# Mutating a nanobody against CheW from Alphaproteobacteria

Target CheW sequence: MAGAAAFLVVDVAGTGCAVPREAVREILPLPRLWRPPGVPAALAGFFNLGGGAVPVLDLAALFGLSPGADAGRPMIYRHLLLVGEEAPLALLVDRVTDLVTVAQDCVTPVAAGTALNGCVAAEIRLGERLLHGLDVARILLTEERERLDAQTRAAQDRLAEWAA

Starting nanobody, numbered sequentially along the chain: QVQLVESGGGLVQAGDSLRLACAASGIPLHLYTMGWFRQAPGKEREYIARIRWFSGRTYYADSVKGRYTISRDNAKNTAYLQMNSLKPEDTANYYCAAIDISSTSDEPGAWDYWGQGTQVTVSS

Computed backbone of the complex, before any changes:
């Protein structure tokens, strides 16, 4: 069956989410980030991946979620989900808990709405749990993407300065 | 409980090919890199190759690049090492290992889990 049936199960500030496996190119550990002044609150910073600056988007901040009881959790549990086909973007989650394949009747599409900044495409039933099935493309709106691309170009120029 | 079990070793002639397998259980492989090491008599354990399980991205030591191929089968939770154009110098115990994706080390001491090894002997 197509990759829409496989999901990474993640935790975002205590909220259970599912990200389509096919949207994620790699799972990376959270490295040390640098964060230039004047960037949006949801931009956690940038890191170097093979010579290219990659922006890191804090999903909890993007969704307006407060850190829960896990606020002091060690950094070793936080991971990045590398997404995007041409311009890489990393999504910061609090924990990647599982990779699952679910039956088609466990995926209920939802209409575009306001939940989690409009980024929910489906409800995913996993046993007794309900997860927010995220649409990675919706995570970046056109306006936000253009602003992020400009900030990424500035960060890349900074990396080139160090390499020279 | 994590188990890594190697198989496929044996006696072969120089120039032959051999495929090793490592069956993994009890490990959340999508958060791990699987690798192969070898240890010839009287020598230290040598890094050979690794594969990031989630993406399938592979890396090789210079000593085996072009002759060895690492791969994995998600359905069987099994990593493979295809060894071609074998030489007597490839004679060693071959070990499967796993390391958390947060590490990029090729030092044996950094790796979290190990198999028991499988012997490969290449005669001239």
């Amino acid at each position: 069956m197509a990759g829409a049936a496989a999901f990474l199960v993640v935790d975002v500030a205590g909220t259970g989410c599912a990200v389509p496996r096919e949207a994620v190119r790699e799972i990376l550990p959270l490295p040390r980030l640098w964060r230039p002044p004047g960037v949006p609150a949801a931009l956690a910073g940038f890191f170097n991946l093979g010579g290219g600056a990659v922006p890191v988007l804090d999903l909890a901040a993007l969704f307006g979620l407060s850190p829960g009881a896990d606020a002091g959790r060690p950094m070793i549990y936080r991971h990045l989900l590398l997404v995007g086909e041409e311009a890489p973007l990393a999504l910061l989650v609090d924990r990647v808990t599982d990779l699952v394949t679910v039956a088609q009747d466990c995926v209920t599409p939802v209409a575009a709405g306001t939940a989690l900044n409009g980024c929910v495409a489906a409800e995913i039933r996993l046993g007794e749990r309900l997860l927010h099935g995220l649409d990675v493309a919706r995570i970046l709106l056109t306006e936000e993407r253009e602003r992020l691309d400009a900030q990424t170009r500035a960060a890349q120029d900074r990396l080139a300065e160090w390499a020279a | 409980q994590v188990q890594l079990v190697e198989s496929g070793g044996g006696l072969v002639q120089a120039g032959d090919s051999l495929r090793l397998a490592c069956a993994a259980s009890g490990i959340p492989l999508h958060l791990y890199t699987m690798g192969w090491f070898r240890q010839a008599p009287g020598k230290e354990r040598e890094y050979i190759a690794r594969i990031r399980w989630f993406s399938g991205r592979t890396y090789y030591a210079d000593s085996v690049k072009g002759r060895y191929t690492i791969s994995r089968d998600n359905a069987k939770n099994t990593a493979y090492l295809q060894m071609n154009s074998l030489k007597p110098e490839d004679t060693a115990n071959y070990y499967c290992a796993a390391i958390d994706i947060s590490s990029t080390s090729d030092e044996p001491g950094a790796w979290d889990y190990w198999g028991q090894g499988t012997q490969v002997t290449v005669s001239s």

All structures and changes in binding described here are computed, and none has been checked by experiment.

## CDR3 and CDR1 along the target's strands

Ile101→Thr, in the nanobody's CDR3, scores far below the starting design. Isoleucine packs against target Ile27, whereas with threonine the model finds no reliable pose. A smaller, more polar side chain probably suits this hydrophobic spot poorly.

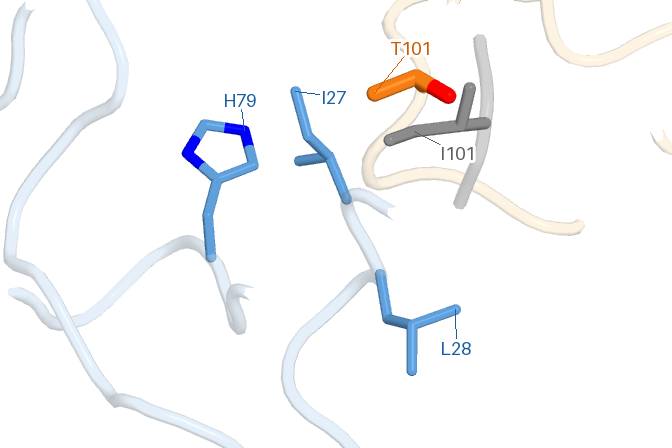
Ile101→Thr near target Ile27, Leu28 and His79, with the old side chain gray, the new one orange and target residues blue. Only one of the repeated predictions is pictured each time, with dashes for its possible hydrogen bonds; a bond that most other predictions lack is treated as absent in the text.

His30→Phe, in CDR1, has a positive predicted effect and becomes the incumbent, the best design so far. Phenylalanine keeps histidine's contacts with target Asp98 and Leu99 and also reaches Val96. A less polar side chain plausibly fits better among these largely hydrophobic strand residues.

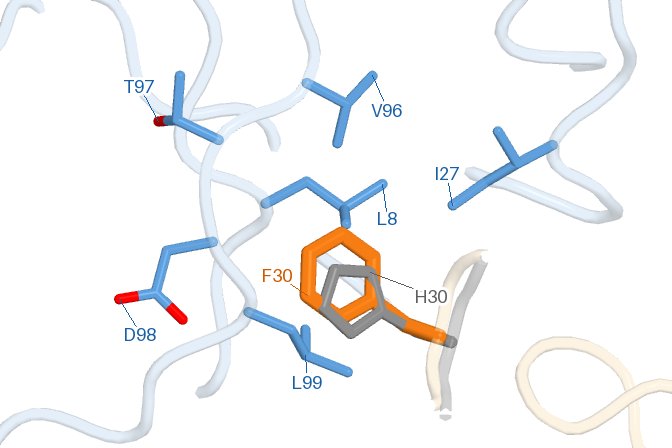
His30→Phe near target Val96, Asp98 and Leu99.

Leu31→Met/Phe54→Leu scores below the incumbent. Met31 adds target Val96 to leucine's contacts with Ile27 and His79. In CDR2, Leu54 keeps the backbone hydrogen bond to target Arg21 but loses the ring's contacts with Leu8, Val24, Arg25 and Leu99. That lost packing may outweigh any gain from methionine.

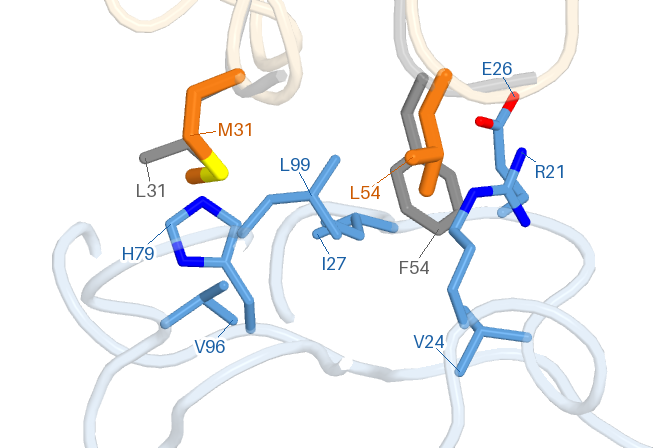
Leu31→Met/Phe54→Leu near target Arg21, Val24, Ile27 and Val96.

Phe30→Leu/Ser103→Leu is more likely to bind, by the model, and both mutations carry forward. Leu30 retains target Asp98 and Leu99 but gives up Val96, and neither residue at 103 makes steady contact. Elsewhere, binder Ile101 gains target Pro29 while binder Leu31 loses Ile27. These shifts do not clearly explain the improvement.

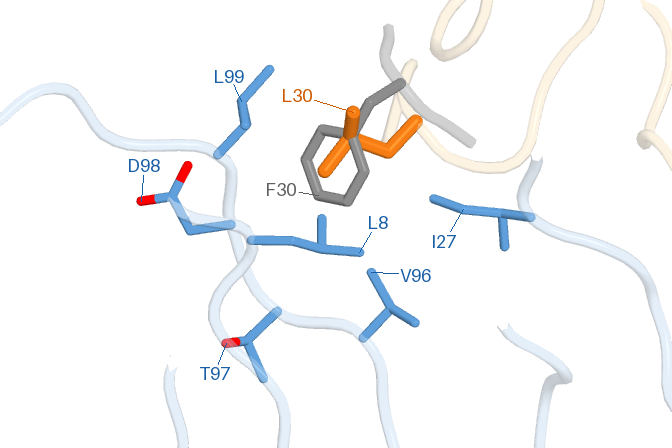
Phe30→Leu near target Val96, Asp98 and Leu99.

## CDR2 and its neighbors around target Glu26

Leu30→Phe/Arg52→Ser scores far below the new incumbent. Binder Arg52 forms a salt bridge with target Glu26 and a hydrogen bond to the Ile27 backbone, and the variant has no dependable pose. Phe30 was accommodated earlier, so losing the long, positive side chain is the likelier cause.

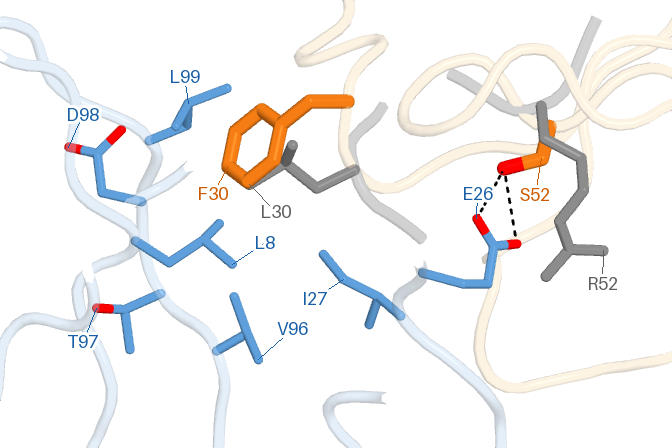
Leu30→Phe/Arg52→Ser near target Glu26, Ile27 and Leu99.

For Phe54→Asn/Ser102→Thr, the predicted effect is strongly negative. In the incumbent, Phe54 lies against target Leu8, Arg21, Val24, Glu26 and Ile27, while Ser102 touches Pro29. The variant cannot be placed with confidence. Small, polar asparagine would cover the ring's patch poorly, though Thr102 may contribute.

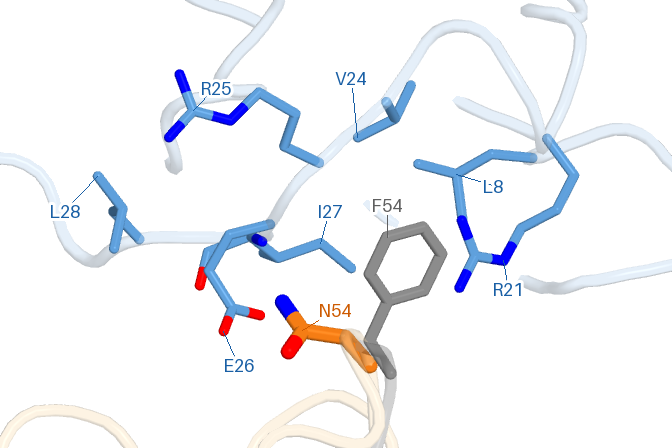
Phe54→Asn near target Leu8, Val24 and Ile27, overlaid on the earlier design's pose.

Phe54→Val is much less likely to bind, by the model. This mutation alone leaves the docking uncertain. Valine is hydrophobic but short, which suggests that spanning target Leu8, Val24 and Ile27 also takes size and a suitable shape.

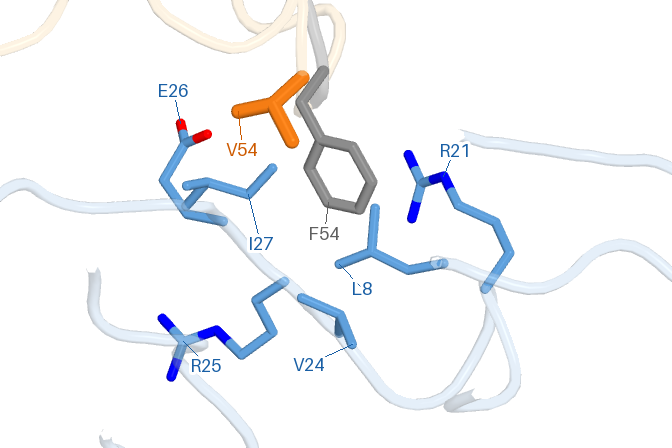
Phe54→Val near target Leu8, Val24 and Ile27, overlaid on the earlier design's pose.

Phe54→Ile/Ser102→Phe scores well below the incumbent, and no convincing complex emerges. Branched isoleucine probably cannot reproduce the flat ring's packing. A bulky residue at 102 could also crowd target Pro29, but the effects cannot be separated.

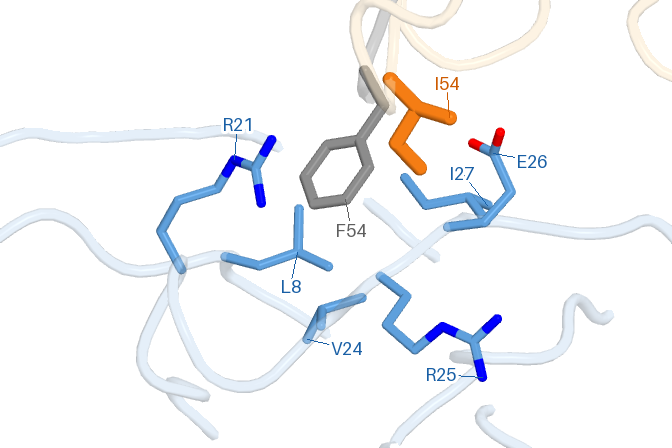
Phe54→Ile near target Leu8, Val24 and Ile27, overlaid on the earlier design's pose.

The predicted effect of Arg52→Gly/Phe54→Leu is sharply negative, with no settled pose. Glycine removes the charge facing target Glu26 and may loosen the loop, while leucine has already shown narrower packing at 54.

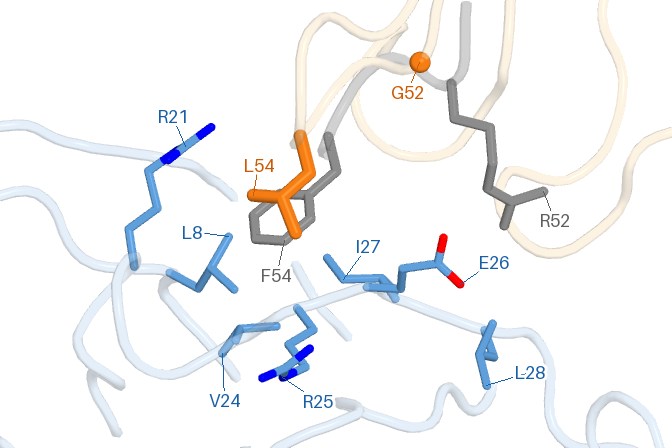
Arg52→Gly/Phe54→Leu near target Val24, Glu26 and Ile27.

By the model, Leu30→Arg/Ser55→Gln is far less likely to bind. Its placement is unresolved, so nothing shows Arg30 pairing with target Asp98. Arginine may suit neighboring Leu99 poorly, and glutamine may be too long to reproduce serine's hydrogen bond to target Glu26.

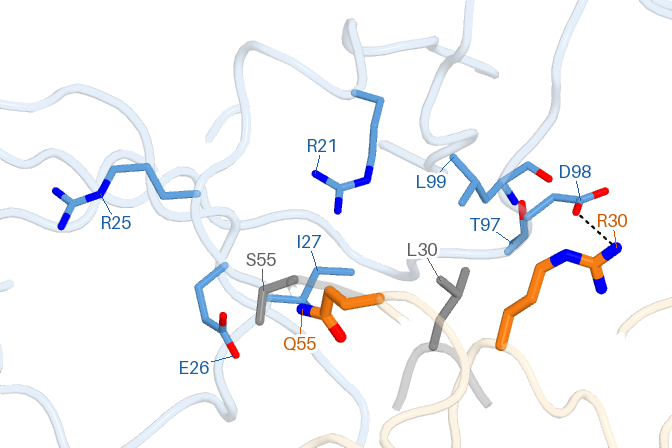
Leu30→Arg/Ser55→Gln near target Glu26, Asp98 and Leu99.

## The surface around target Ile27 and His79

Ile101→Val scores far below the incumbent. Isoleucine now packs against target Ile27, Leu28 and Pro29, whereas valine only grazes Ile27, Pro29 and His79. Valine is nonpolar and just one carbon smaller, so taken with the threonine result, this points to a need for reach.

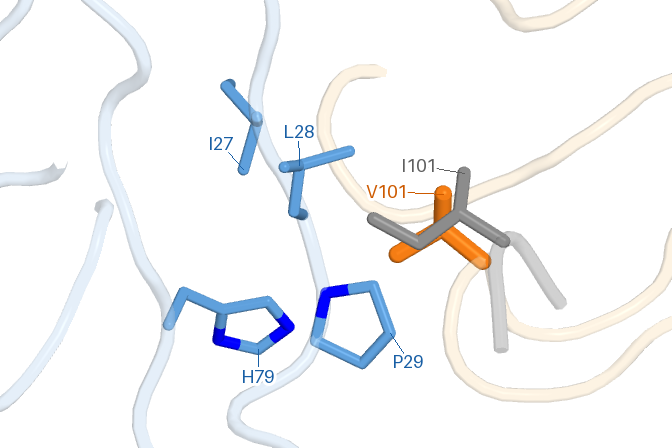
Ile101→Val near target Ile27, Leu28, Pro29 and His79.

Leu31→Ser/Phe54→Leu has a large negative predicted effect and yields no trustworthy pose. Binder Leu31 rests on target His79, which serine may be too short to reach. Shrinking it along with the ring at 54 probably thins the packing in both loops.

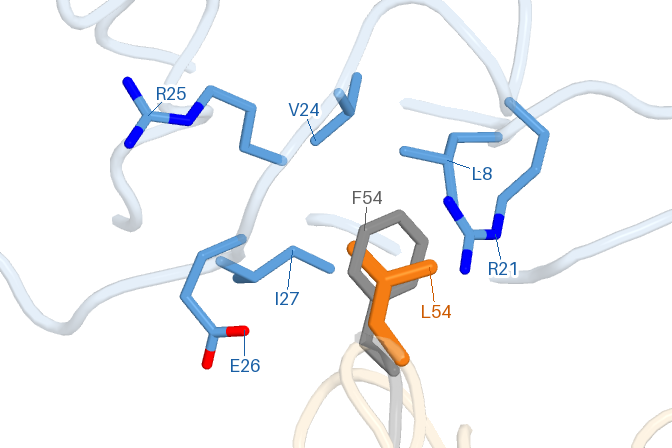
Phe54→Leu near target Leu8, Val24 and Ile27.

With Leu31→Asn/Arg52→Asn, binding is much less likely by the model, and the nanobody's position is indeterminate. Asparagine offers neither leucine's nonpolar surface for target His79 nor arginine's length and charge for Glu26. Either loss could matter.

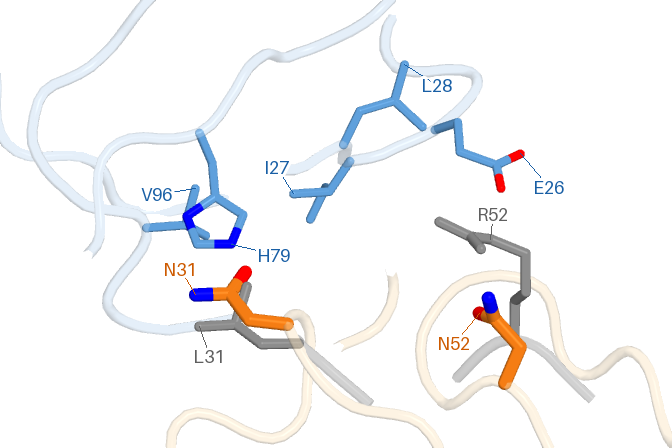
Leu31→Asn/Arg52→Asn near target Glu26, Ile27 and His79.

## The patch from target Arg21 to Pro31

Phe54→Lys scores far below the incumbent and leaves no reliable pose. Lysine has length, but it is flexible and charged. It probably fits badly over target Leu8, Val24 and Ile27, with positive Arg21 nearby.

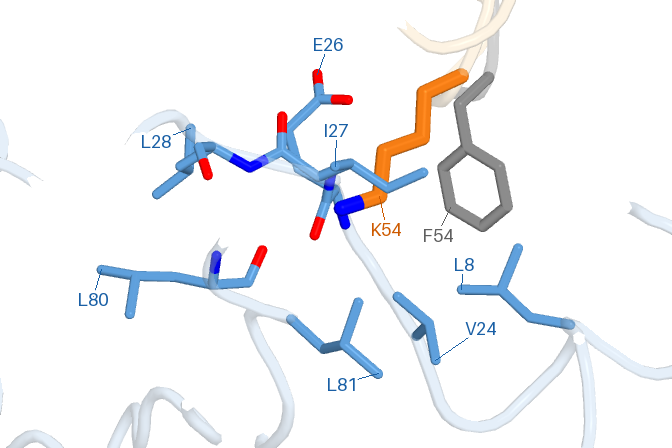
Phe54→Lys near target Leu8, Val24 and Ile27, overlaid on the earlier design's pose.

For Arg52→Lys/Phe54→Thr, the predicted effect is heavily negative, and the docking is again uncertain. Lysine preserves the charge near target Glu26, while threonine removes the ring. Given the result for similarly shaped valine, the change at 54 could be enough to explain this.

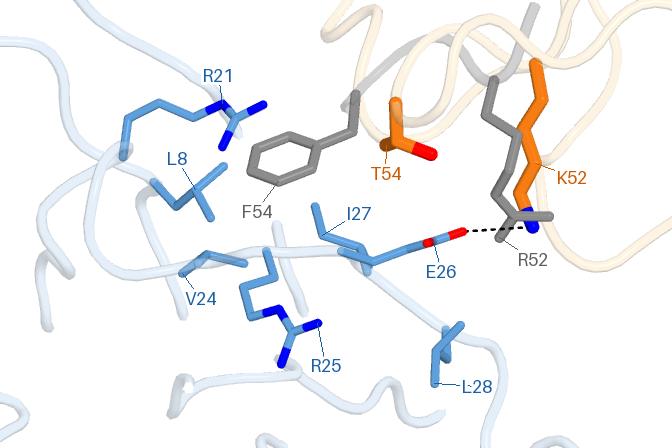
Arg52→Lys/Phe54→Thr near target Val24, Glu26 and Ile27.

Leu30→Phe/Ser55→Asp is far less likely to bind, by the model, which finds no clear pose. Phenylalanine has previously packed against target Asp98 and Leu99. Aspartate is more suspect because it puts a negative charge where serine hydrogen-bonds to target Glu26.

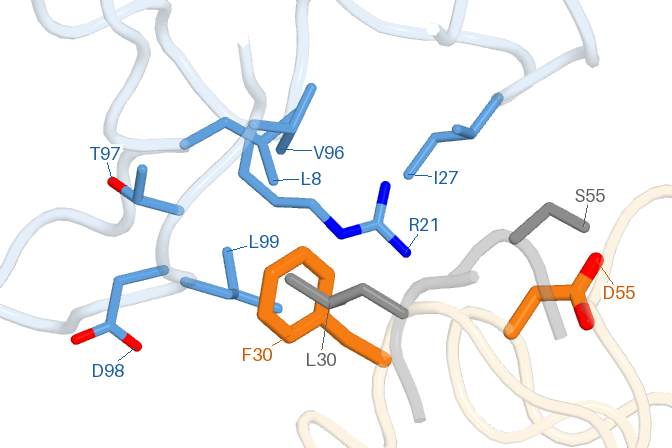
Leu30→Phe/Ser55→Asp near target Arg21, Asp98 and Leu99.

Ser55→Asp alone also scores far below the incumbent, with no dependable placement. This mutation is therefore sufficient for a large predicted loss, plausibly by replacing a hydrogen bond to target Glu26 with repulsion.

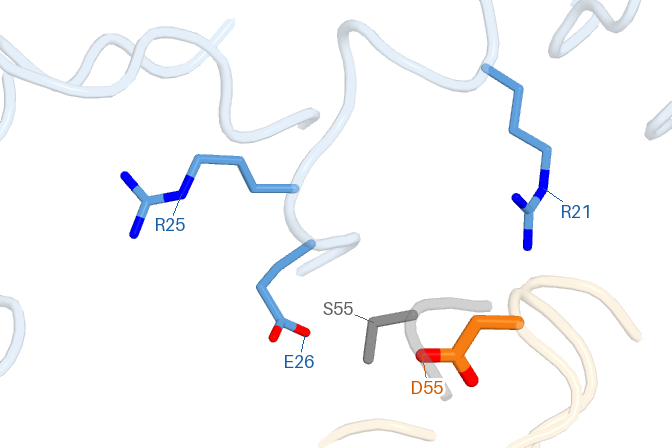
Ser55→Asp near target Arg21, Arg25 and Glu26.

Arg52→Lys/Ala110→Pro scores above the incumbent and replaces it. Lys52 only brushes target Glu26, giving up arginine's salt bridge and its hydrogen bond to the Ile27 backbone. Neither residue at 110 contacts the target steadily. Yet binder Leu103 now packs against target Leu28, Pro29 and Pro31, while binder Ser102 leaves Pro29. Proline may favor a CDR3 shape that brings Leu103 into play, but neither mutation is tested alone.

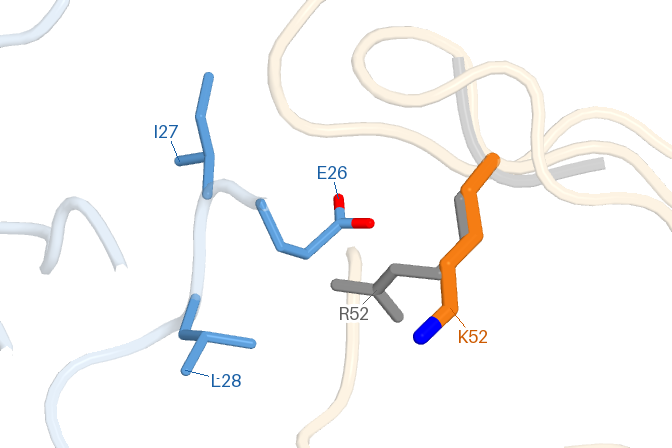
Arg52→Lys near target Glu26, Ile27 and Leu28.

## What the predictions favor against CheW

The best design carries His30→Leu/Arg52→Lys/Ser103→Leu/Ala110→Pro. It scores far above the start, and its interface is predicted with confidence.

Final nanobody: QVQLVESGGGLVQAGDSLRLACAASGIPLLLYTMGWFRQAPGKEREYIARIKWFSGRTYYADSVKGRYTISRDNAKNTAYLQMNSLKPEDTANYYCAAIDISLTSDEPGPWDYWGQGTQVTVSS

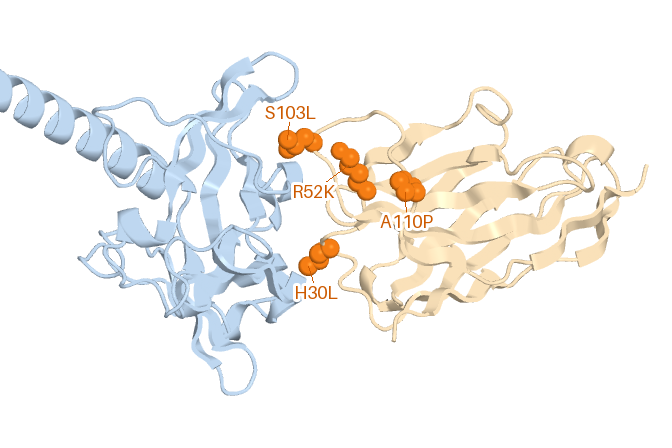
The final complex, with the target pale blue, the binder pale orange and side chains that differ from the start as orange spheres.

The predictions favor broad hydrophobic packing around the target's Arg25–Leu28 strand. Binder position 54 is best served by phenylalanine, covering target Leu8, Val24 and Ile27 while its backbone hydrogen-bonds to Arg21. Position 101 favors the full reach of isoleucine across target Ile27, Leu28 and Pro29. Binder Leu103 extends this surface to target Pro31 and Phe47 in the design that includes Lys52 and Pro110.

In CDR1, the favored designs place nonpolar side chains at 30, against target Asp98 and Leu99, and at 31, against His79. Near target Glu26, they keep a small, neutral hydrogen-bond donor at 55 and a long, positive residue at 52, although the salt bridge itself proves dispensable in the model. Framework Arg72 remains close to target Arg21, a like-charge pairing that no variant tests.

The predictions argue against replacing the ring at 54, shortening 101 or making 55 acidic. Short, neutral residues at 31 or 52 also look unfavorable, though they appear only alongside other mutations.